An aspartate on a loop of the target, a carboxypeptidase regulatory-like domain-containing protein from Hymenobacter, is surrounded by both chains of our binder, an antibody Fv. Nothing here is measured: every structure and every effect on binding is a prediction.

The target sequence: MREQEVVHFRTVPGKAPVLFGQVQAVDDAGRYPMATSSVSVDGKVYYTNALGAYRVPVAVGKHQLVVEHTGVRSSRASVKVEPGDSVQVNFYLRYAD

The starting heavy and light variable domains: VH: EVQLQQSGAELVKPGASVKLSCTASGFSILNFHMHWVKQRPEQGLEWIGRIYPATGATKYDPKFQGKATITADTSSNTAYLQLSSLTSEDTAVYYCARLFHRRYWGQGTTLTVSS VL: DIVLTQSQKFMSTSVGDRVSVTCKASQNVGNKFAWYQQKPGQSPKALIYSASKRQSGVPDRFTGSGSGTDFTLTISNVQSEDLAEYFCQQYTNGLITFGGGTKLEIK

Backbone model:
């Protein structure tokens, strides 16, 4: 089972790069959006909305993401963002035992 | 410690409505489907439906469409089951449950519909 | 809708025996299948999920088997505390149904 999914999109030139995506929990019945998940980008914390979605404008370069929520195992990703990039990073979290 | 604490027994007259509650402790209901299940002694367990509180999305067994309404209040960490136009067929024990991955059931609420 | 049929409503056994509870689904449910135990006066307790995986804390004498439409819960070395009603459940495609139950009596 993949814990993350990373997709690079080329966007309109001159726009600030962004990291965006969804945080979902996975169980034996399926996948579900995780509202109010903590998404840390280089130590700055953002939160997912009711659909489990997040969007963070970032600088060009390498970024570290950490996703946390009560009752799930944390998940980490490292992504490199090019000029004009939009990078989708989706997280599939497992419940902690 | 995870617990689902349900409201107390109800005795109601036919034609009325009732709203049963299920308050969670030890986890937030926000990102879990909360389920309601009906049990009568000779009928076994019948799934009524579920809610996903983060979006408010519901799903019902067709037998309970128009009979049951499931809601949630994330600020009080509580799910609700409203039953309308009560008849003797609604006399049962009603359970709330969190299913899948870790499975937790409330203690049940006895509803008696009596003339 | 998917109907689950537990053909035996009652079963009787003795401590130390092996007993099997069966459940048939009217349609293929893959492995989206669970077994529950309900002791008198108690709420249901999950035993098996994903057809064959034991819930945490469930003794290994409880074994789930089968896939698709035919499912079995096997209780080996039956104990007196296994006096209960056993229900099957399917949870495919976001809808849940339960079997009618099997009451297990122990001498």

Numbering runs sequentially along each chain rather than by an antibody scheme. Our aspartate is target Asp28. At the start it forms a salt bridge with heavy Arg103, accepts or shares hydrogen bonds with heavy His101, light Lys32 and light Tyr91, and rests against light Tyr49. The heavy chain also reaches the target stretch from Tyr32 to Ala35, along with target Ala29, His69, Tyr95 and Asp97. Each trial is compared with the template, meaning the best design so far.

Q: Is there any binding penalty from heavy His101→Tyr?

A: Yes, a penalty is predicted, and the template stays. In CDR-H3, the histidine lies against target Tyr95 and hydrogen-bonds to target Asp97. Tyrosine keeps the Tyr95 contact but bonds to the backbone of target Ala96 instead, while its own backbone switches from target Asp28 to Asp27. Heavy Phe100 also gains contact with target Tyr95. The larger ring may fit less comfortably here, despite its new partners.

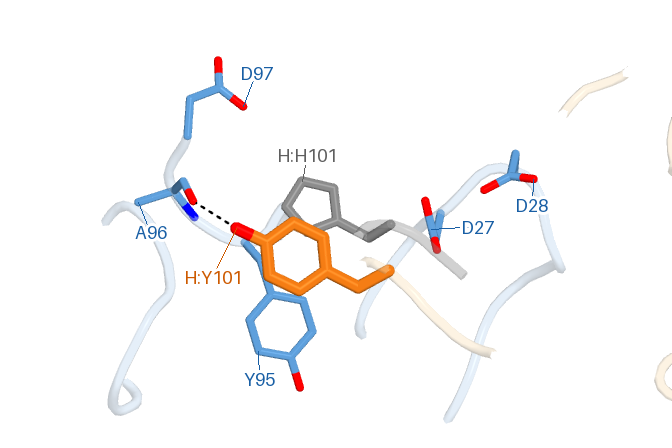
Heavy His101→Tyr, with the old side chain gray, the new one orange, and target Asp27, Asp28, Tyr95, Ala96 and Asp97 blue. Here and below, any dashes link polar atoms that lie close in one sampled model; some don't hold up in repeat predictions, and the text doesn't count them.

Q: What consequence does heavy Asn31→Thr have for binding to the target?

A: Essentially none is predicted, so asparagine stays. This CDR-H1 residue touches target Met34 and hydrogen-bonds to target His69 and the backbone of target Ala35. Threonine retains only the Met34 contact, and heavy His101 loses its bond to target Asp97. The contacts do not explain why these losses are tolerated.

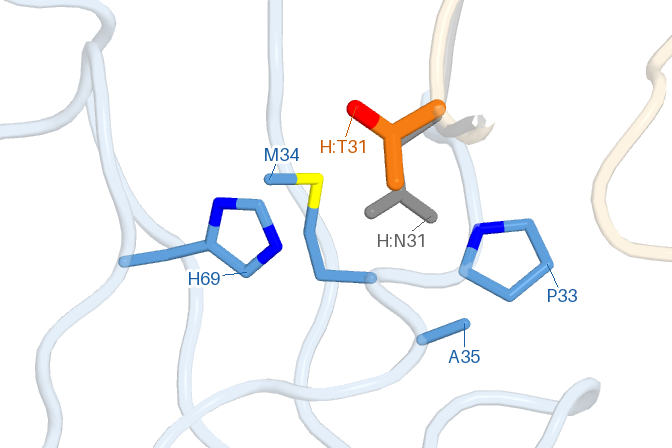
Heavy Asn31→Thr beside target Pro33, Met34, Ala35 and His69.

Q: Does heavy Gly56→Arg improve binding, or is it a liability?

A: It improves predicted binding, and Arg56 enters the template. Neither residue at this CDR-H2 position makes lasting contact with the target, and the bond between heavy His101 and target Asp97 disappears, so direct contacts cannot account for the gain. An added positive charge might suit a site rich in aspartate, but that is conjecture.

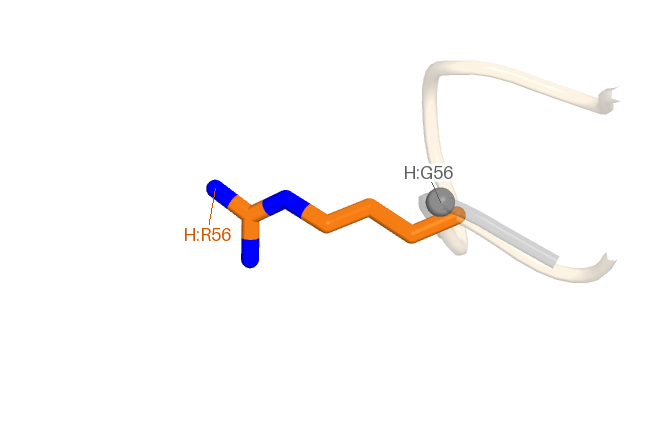
Heavy Gly56→Arg, with no target residue near enough to be drawn.

Q: Does heavy Arg103→His carry a binding penalty?

A: It does in the model, and arginine is kept. Its salt bridge from CDR-H3 to target Asp28 vanishes, and the shorter, mostly uncharged histidine finds no stable target partner. Light Lys32 gains a salt bridge and light Ser50 a hydrogen bond to that aspartate, while light Tyr49 loses contact with it. The light chain apparently cannot make up for the arginine.

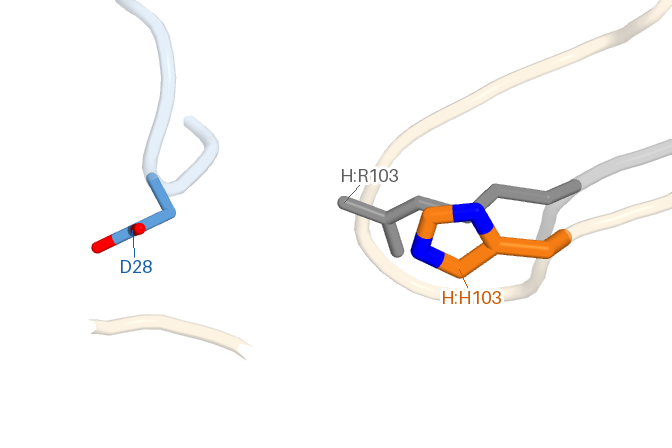
Heavy Arg103→His with target Asp28.

Q: What does heavy Asn31→Tyr do to binding?

A: Predicted binding becomes much weaker, and the template is unchanged. Tyrosine touches target Met34 and His69, still hydrogen-bonds to His69, and bonds through its backbone to target Tyr95. It gives up both the packing and the hydrogen bond that asparagine makes with target Ala35. A bulky ring probably cannot settle against this loop as a short amide does.

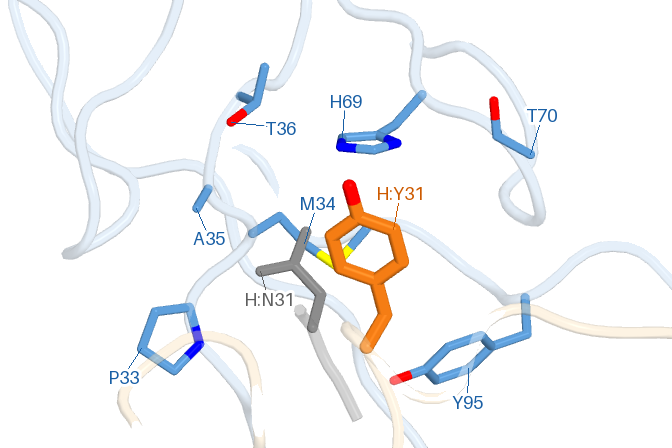
Heavy Asn31→Tyr among target residues including Met34, Ala35, His69 and Tyr95.

Q: Is heavy His33→Tyr an improvement or a liability?

A: An improvement in computed binding, so Tyr33 is carried forward. Both rings pack from CDR-H1 against target Tyr32, and elsewhere the backbone of heavy His101 gains a hydrogen bond to target Asp27. The larger aromatic face may cover the target tyrosine better, though the adjustment in CDR-H3 could also contribute.

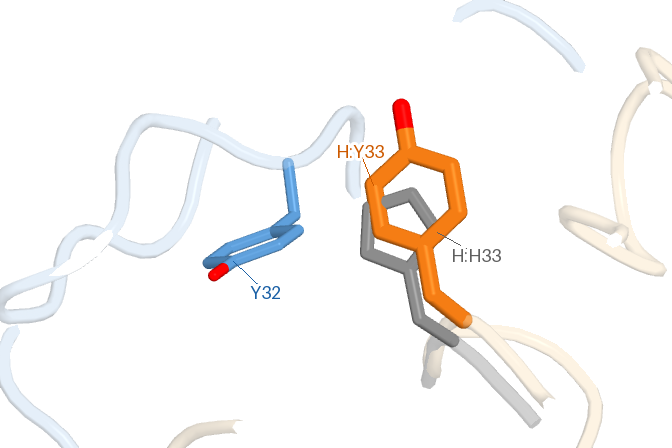
Heavy His33→Tyr next to target Tyr32.

Q: With heavy Arg56 and Tyr33 in place, is there any penalty from heavy His101→Tyr?

A: Yes, the prediction is again weaker binding, and histidine remains. Either residue bonds through its backbone to target Asp27 and leans on target Tyr95. Tyrosine adds a hydrogen bond to the backbone of target Ala96 but loses histidine's packing against Asp27. An added hydrogen bond, it seems, need not pay for lost fit.

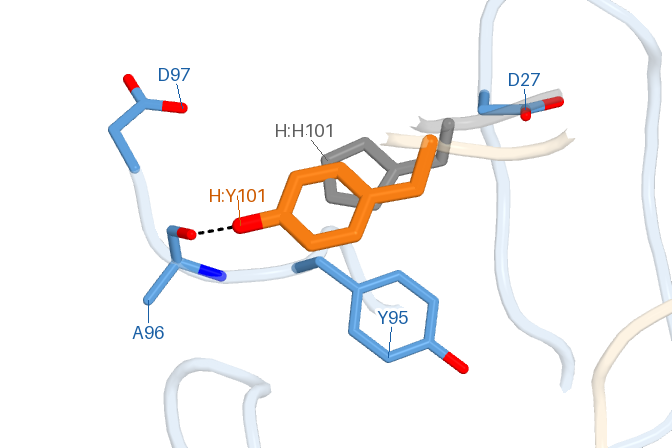
Heavy His101→Tyr with target Asp27, Tyr95, Ala96 and Asp97.

Q: What consequence does heavy Phe100→Asn have for binding?

A: Binding is predicted to become stronger, and Asn100 joins the template. Phenylalanine at this CDR-H3 position simply rests on target Ala29. Asparagine instead hydrogen-bonds to target Asp27 and Tyr95 and sits against target Tyr32. A carboxylate and a tyrosine hydroxyl are natural partners for an amide, which probably explains why the smaller, polar residue does better.

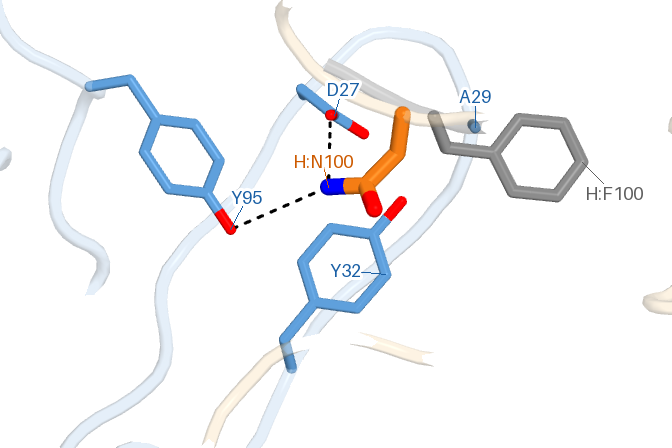
Heavy Phe100→Asn amid target Asp27, Ala29, Tyr32 and Tyr95.

Q: Does heavy Asn100→Val help binding, or hinder it?

A: It hinders modelled binding, so we keep asparagine. Valine fits against target Asp27 and Tyr32, but the hydrogen bonds to target Asp27 and Tyr95 are gone. New contacts, from heavy Leu30 to target Thr36 and from heavy His101 to the backbone of target Ala96, do not compensate. Since the two side chains are similar in size, polarity looks like the important property.

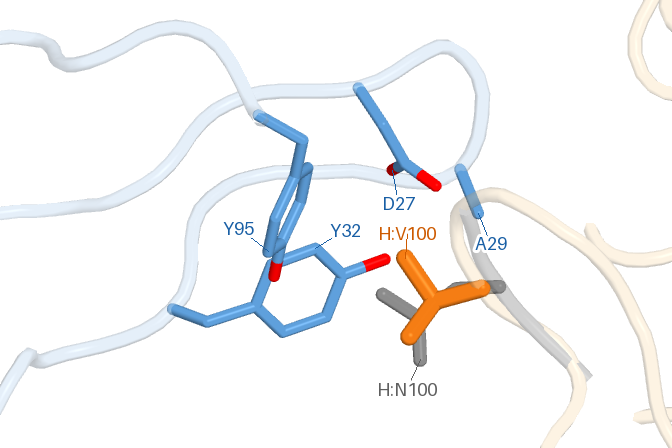
Heavy Asn100→Val amid target Asp27, Ala29, Tyr32 and Tyr95.

Q: Any binding penalty from heavy Asn31→Ala?

A: Yes, a large one is predicted, and the replacement is dropped. Alanine still touches target Met34 but loses the links to target Ala35 and His69. Its backbone bonds to target Tyr95, and heavy His101 bonds to the backbone of target Ala96, without rescuing the design. A lone methyl group presumably offers this loop too little surface and no polar partner.

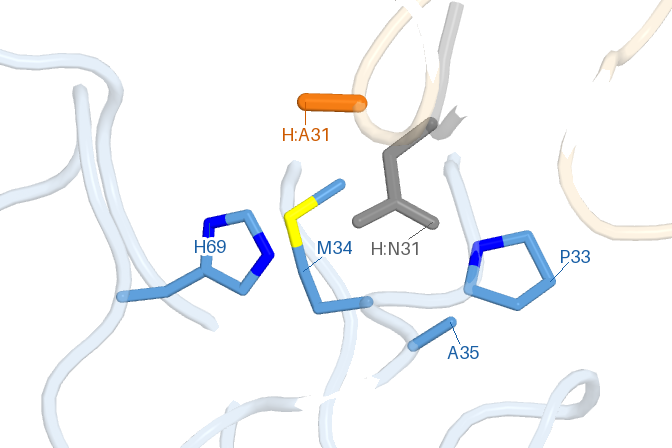
Heavy Asn31→Ala beside target Pro33, Met34, Ala35 and His69.

Q: How does heavy Phe32→Trp affect binding?

A: Computed binding is about the same, and phenylalanine stays. Either ring in this CDR-H1 position lies against target Tyr95. With tryptophan, hydrogen bonds appear from heavy Asn100 to target Tyr32 and from light Ser50 to target Asp28, but bring no net benefit. Phenylalanine may already supply all the aromatic surface that is useful here.

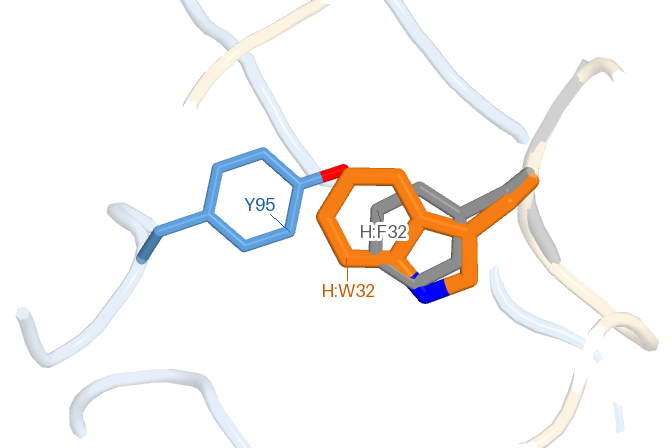
Heavy Phe32→Trp next to target Tyr95.

Q: Does heavy Leu99→Met improve binding, or is it a liability?

A: Neither; it is predicted to be neutral, and the template keeps leucine. Both side chains only graze target Ala29 from CDR-H3, although heavy Leu30 picks up contact with target Thr36. Exchanging similar hydrophobic residues at the margin of the interface plausibly changes little.

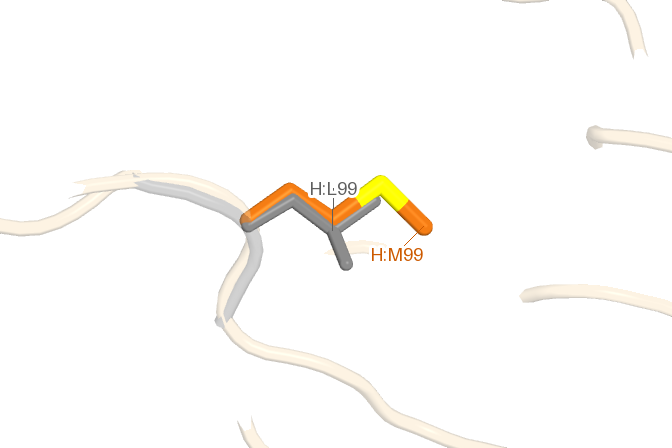
Heavy Leu99→Met, with no target residue close enough to appear.

Q: Is there a binding cost to heavy Asn31→Val?

A: Yes, predicted binding falls, and asparagine is retained. Valine preserves the packing against target Met34 and Ala35 but cannot make the hydrogen bonds to Ala35 and target His69. Those bonds are unlikely to be the whole story, because threonine also loses them and is neutral on the starting template. Threonine resembles valine in shape but carries a hydroxyl, suggesting a preference for a compact, polar side chain.

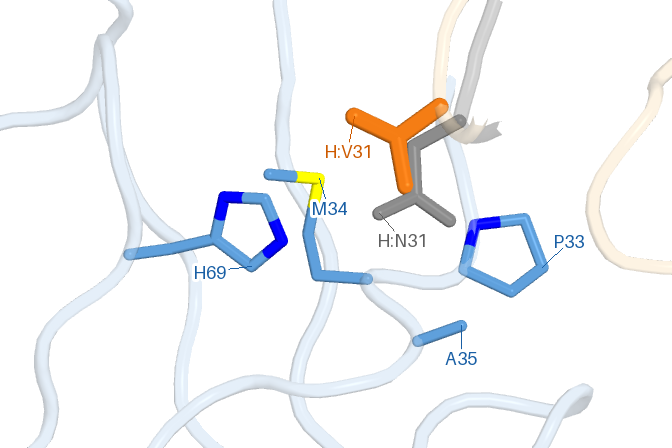
Heavy Asn31→Val beside target Pro33, Met34, Ala35 and His69.

Q: Now that its neighbour is heavy Asn100, what consequence does heavy His101→Tyr have?

A: None to speak of; modelled binding is about unchanged, and histidine stays. The backbone bond to target Asp27 and the contact with target Tyr95 persist, and tyrosine again reaches the backbone of target Ala96. In this template histidine has no packing against Asp27 to lose, though that cannot explain the penalty in the starting design. The cost of a replacement evidently depends on its surroundings.

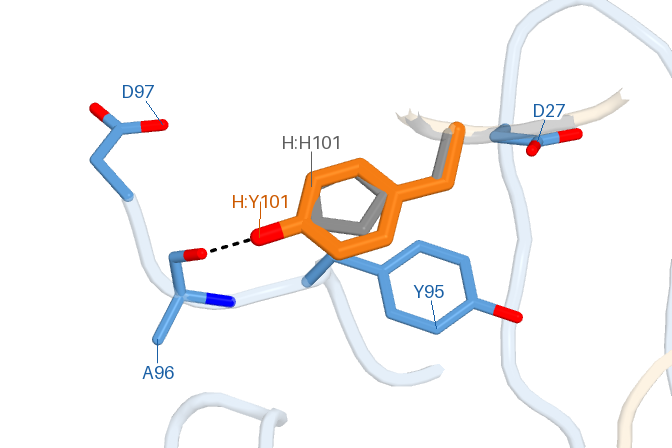
Heavy His101→Tyr near target Asp27, Tyr95, Ala96 and Asp97.

Q: Is heavy Arg103→Met an asset to binding, or a liability?

A: It is predicted to be a serious liability, and arginine remains. Methionine is long but uncharged, so the salt bridge to target Asp28 is lost, and the side chain holds no other target contact. Heavy Asn100 also loses its bond to target Asp27. Light Ser50 bonds to target Asp28 and heavy Leu30 meets target Thr36, to little avail. Taken with the histidine result, this suggests that the position needs a positive charge able to reach the aspartate.

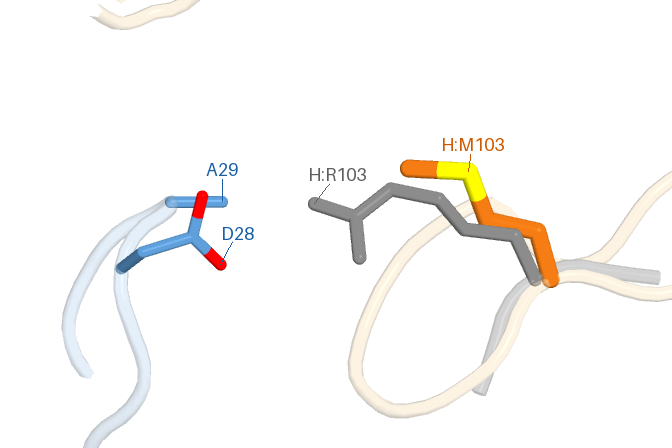
Heavy Arg103→Met with target Asp28 and Ala29.

The best design overall carries heavy His33→Tyr/Gly56→Arg/Phe100→Asn. It is predicted to bind far better than the starting design, and its interface is modelled with confidence.

Its sequences: VH: EVQLQQSGAELVKPGASVKLSCTASGFSILNFYMHWVKQRPEQGLEWIGRIYPATRATKYDPKFQGKATITADTSSNTAYLQLSSLTSEDTAVYYCARLNHRRYWGQGTTLTVSS VL: DIVLTQSQKFMSTSVGDRVSVTCKASQNVGNKFAWYQQKPGQSPKALIYSASKRQSGVPDRFTGSGSGTDFTLTISNVQSEDLAEYFCQQYTNGLITFGGGTKLEIK

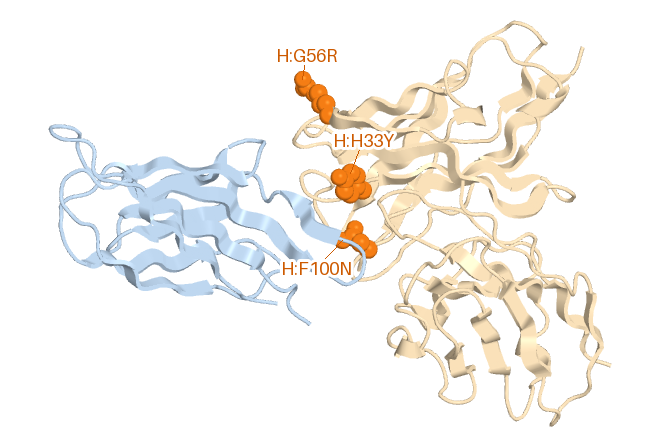
The whole final complex, with the target pale blue, the binder pale orange, and the side chains of heavy Tyr33, Arg56 and Asn100 as orange spheres.

What, then, does this target want from a binder? The predictions favor charged and polar partners for its adjacent aspartates. Target Asp28 takes a salt bridge from heavy Arg103, with light Lys32, Tyr49 and Tyr91 around it, although those light positions go untested. Target Asp27 and Tyr95 are best served by a small amide at heavy position 100. Asparagine likewise suits heavy position 31, facing target Met34, Ala35 and His69, where threonine is the only tolerated alternative tried.

The predictions also favor aromatic rings against the target's tyrosines: heavy Tyr33, alongside the unvaried heavy Tyr52, on target Tyr32, and phenylalanine or tryptophan at heavy position 32 on target Tyr95. Arginine is preferred to glycine at heavy position 56, for reasons the contacts leave open. The models argue against removing the charge at heavy position 103, against hydrophobic residues at heavy position 100, and against bulky or nonpolar ones at heavy position 31. At heavy position 101 they favor keeping histidine, since tyrosine is at best neutral.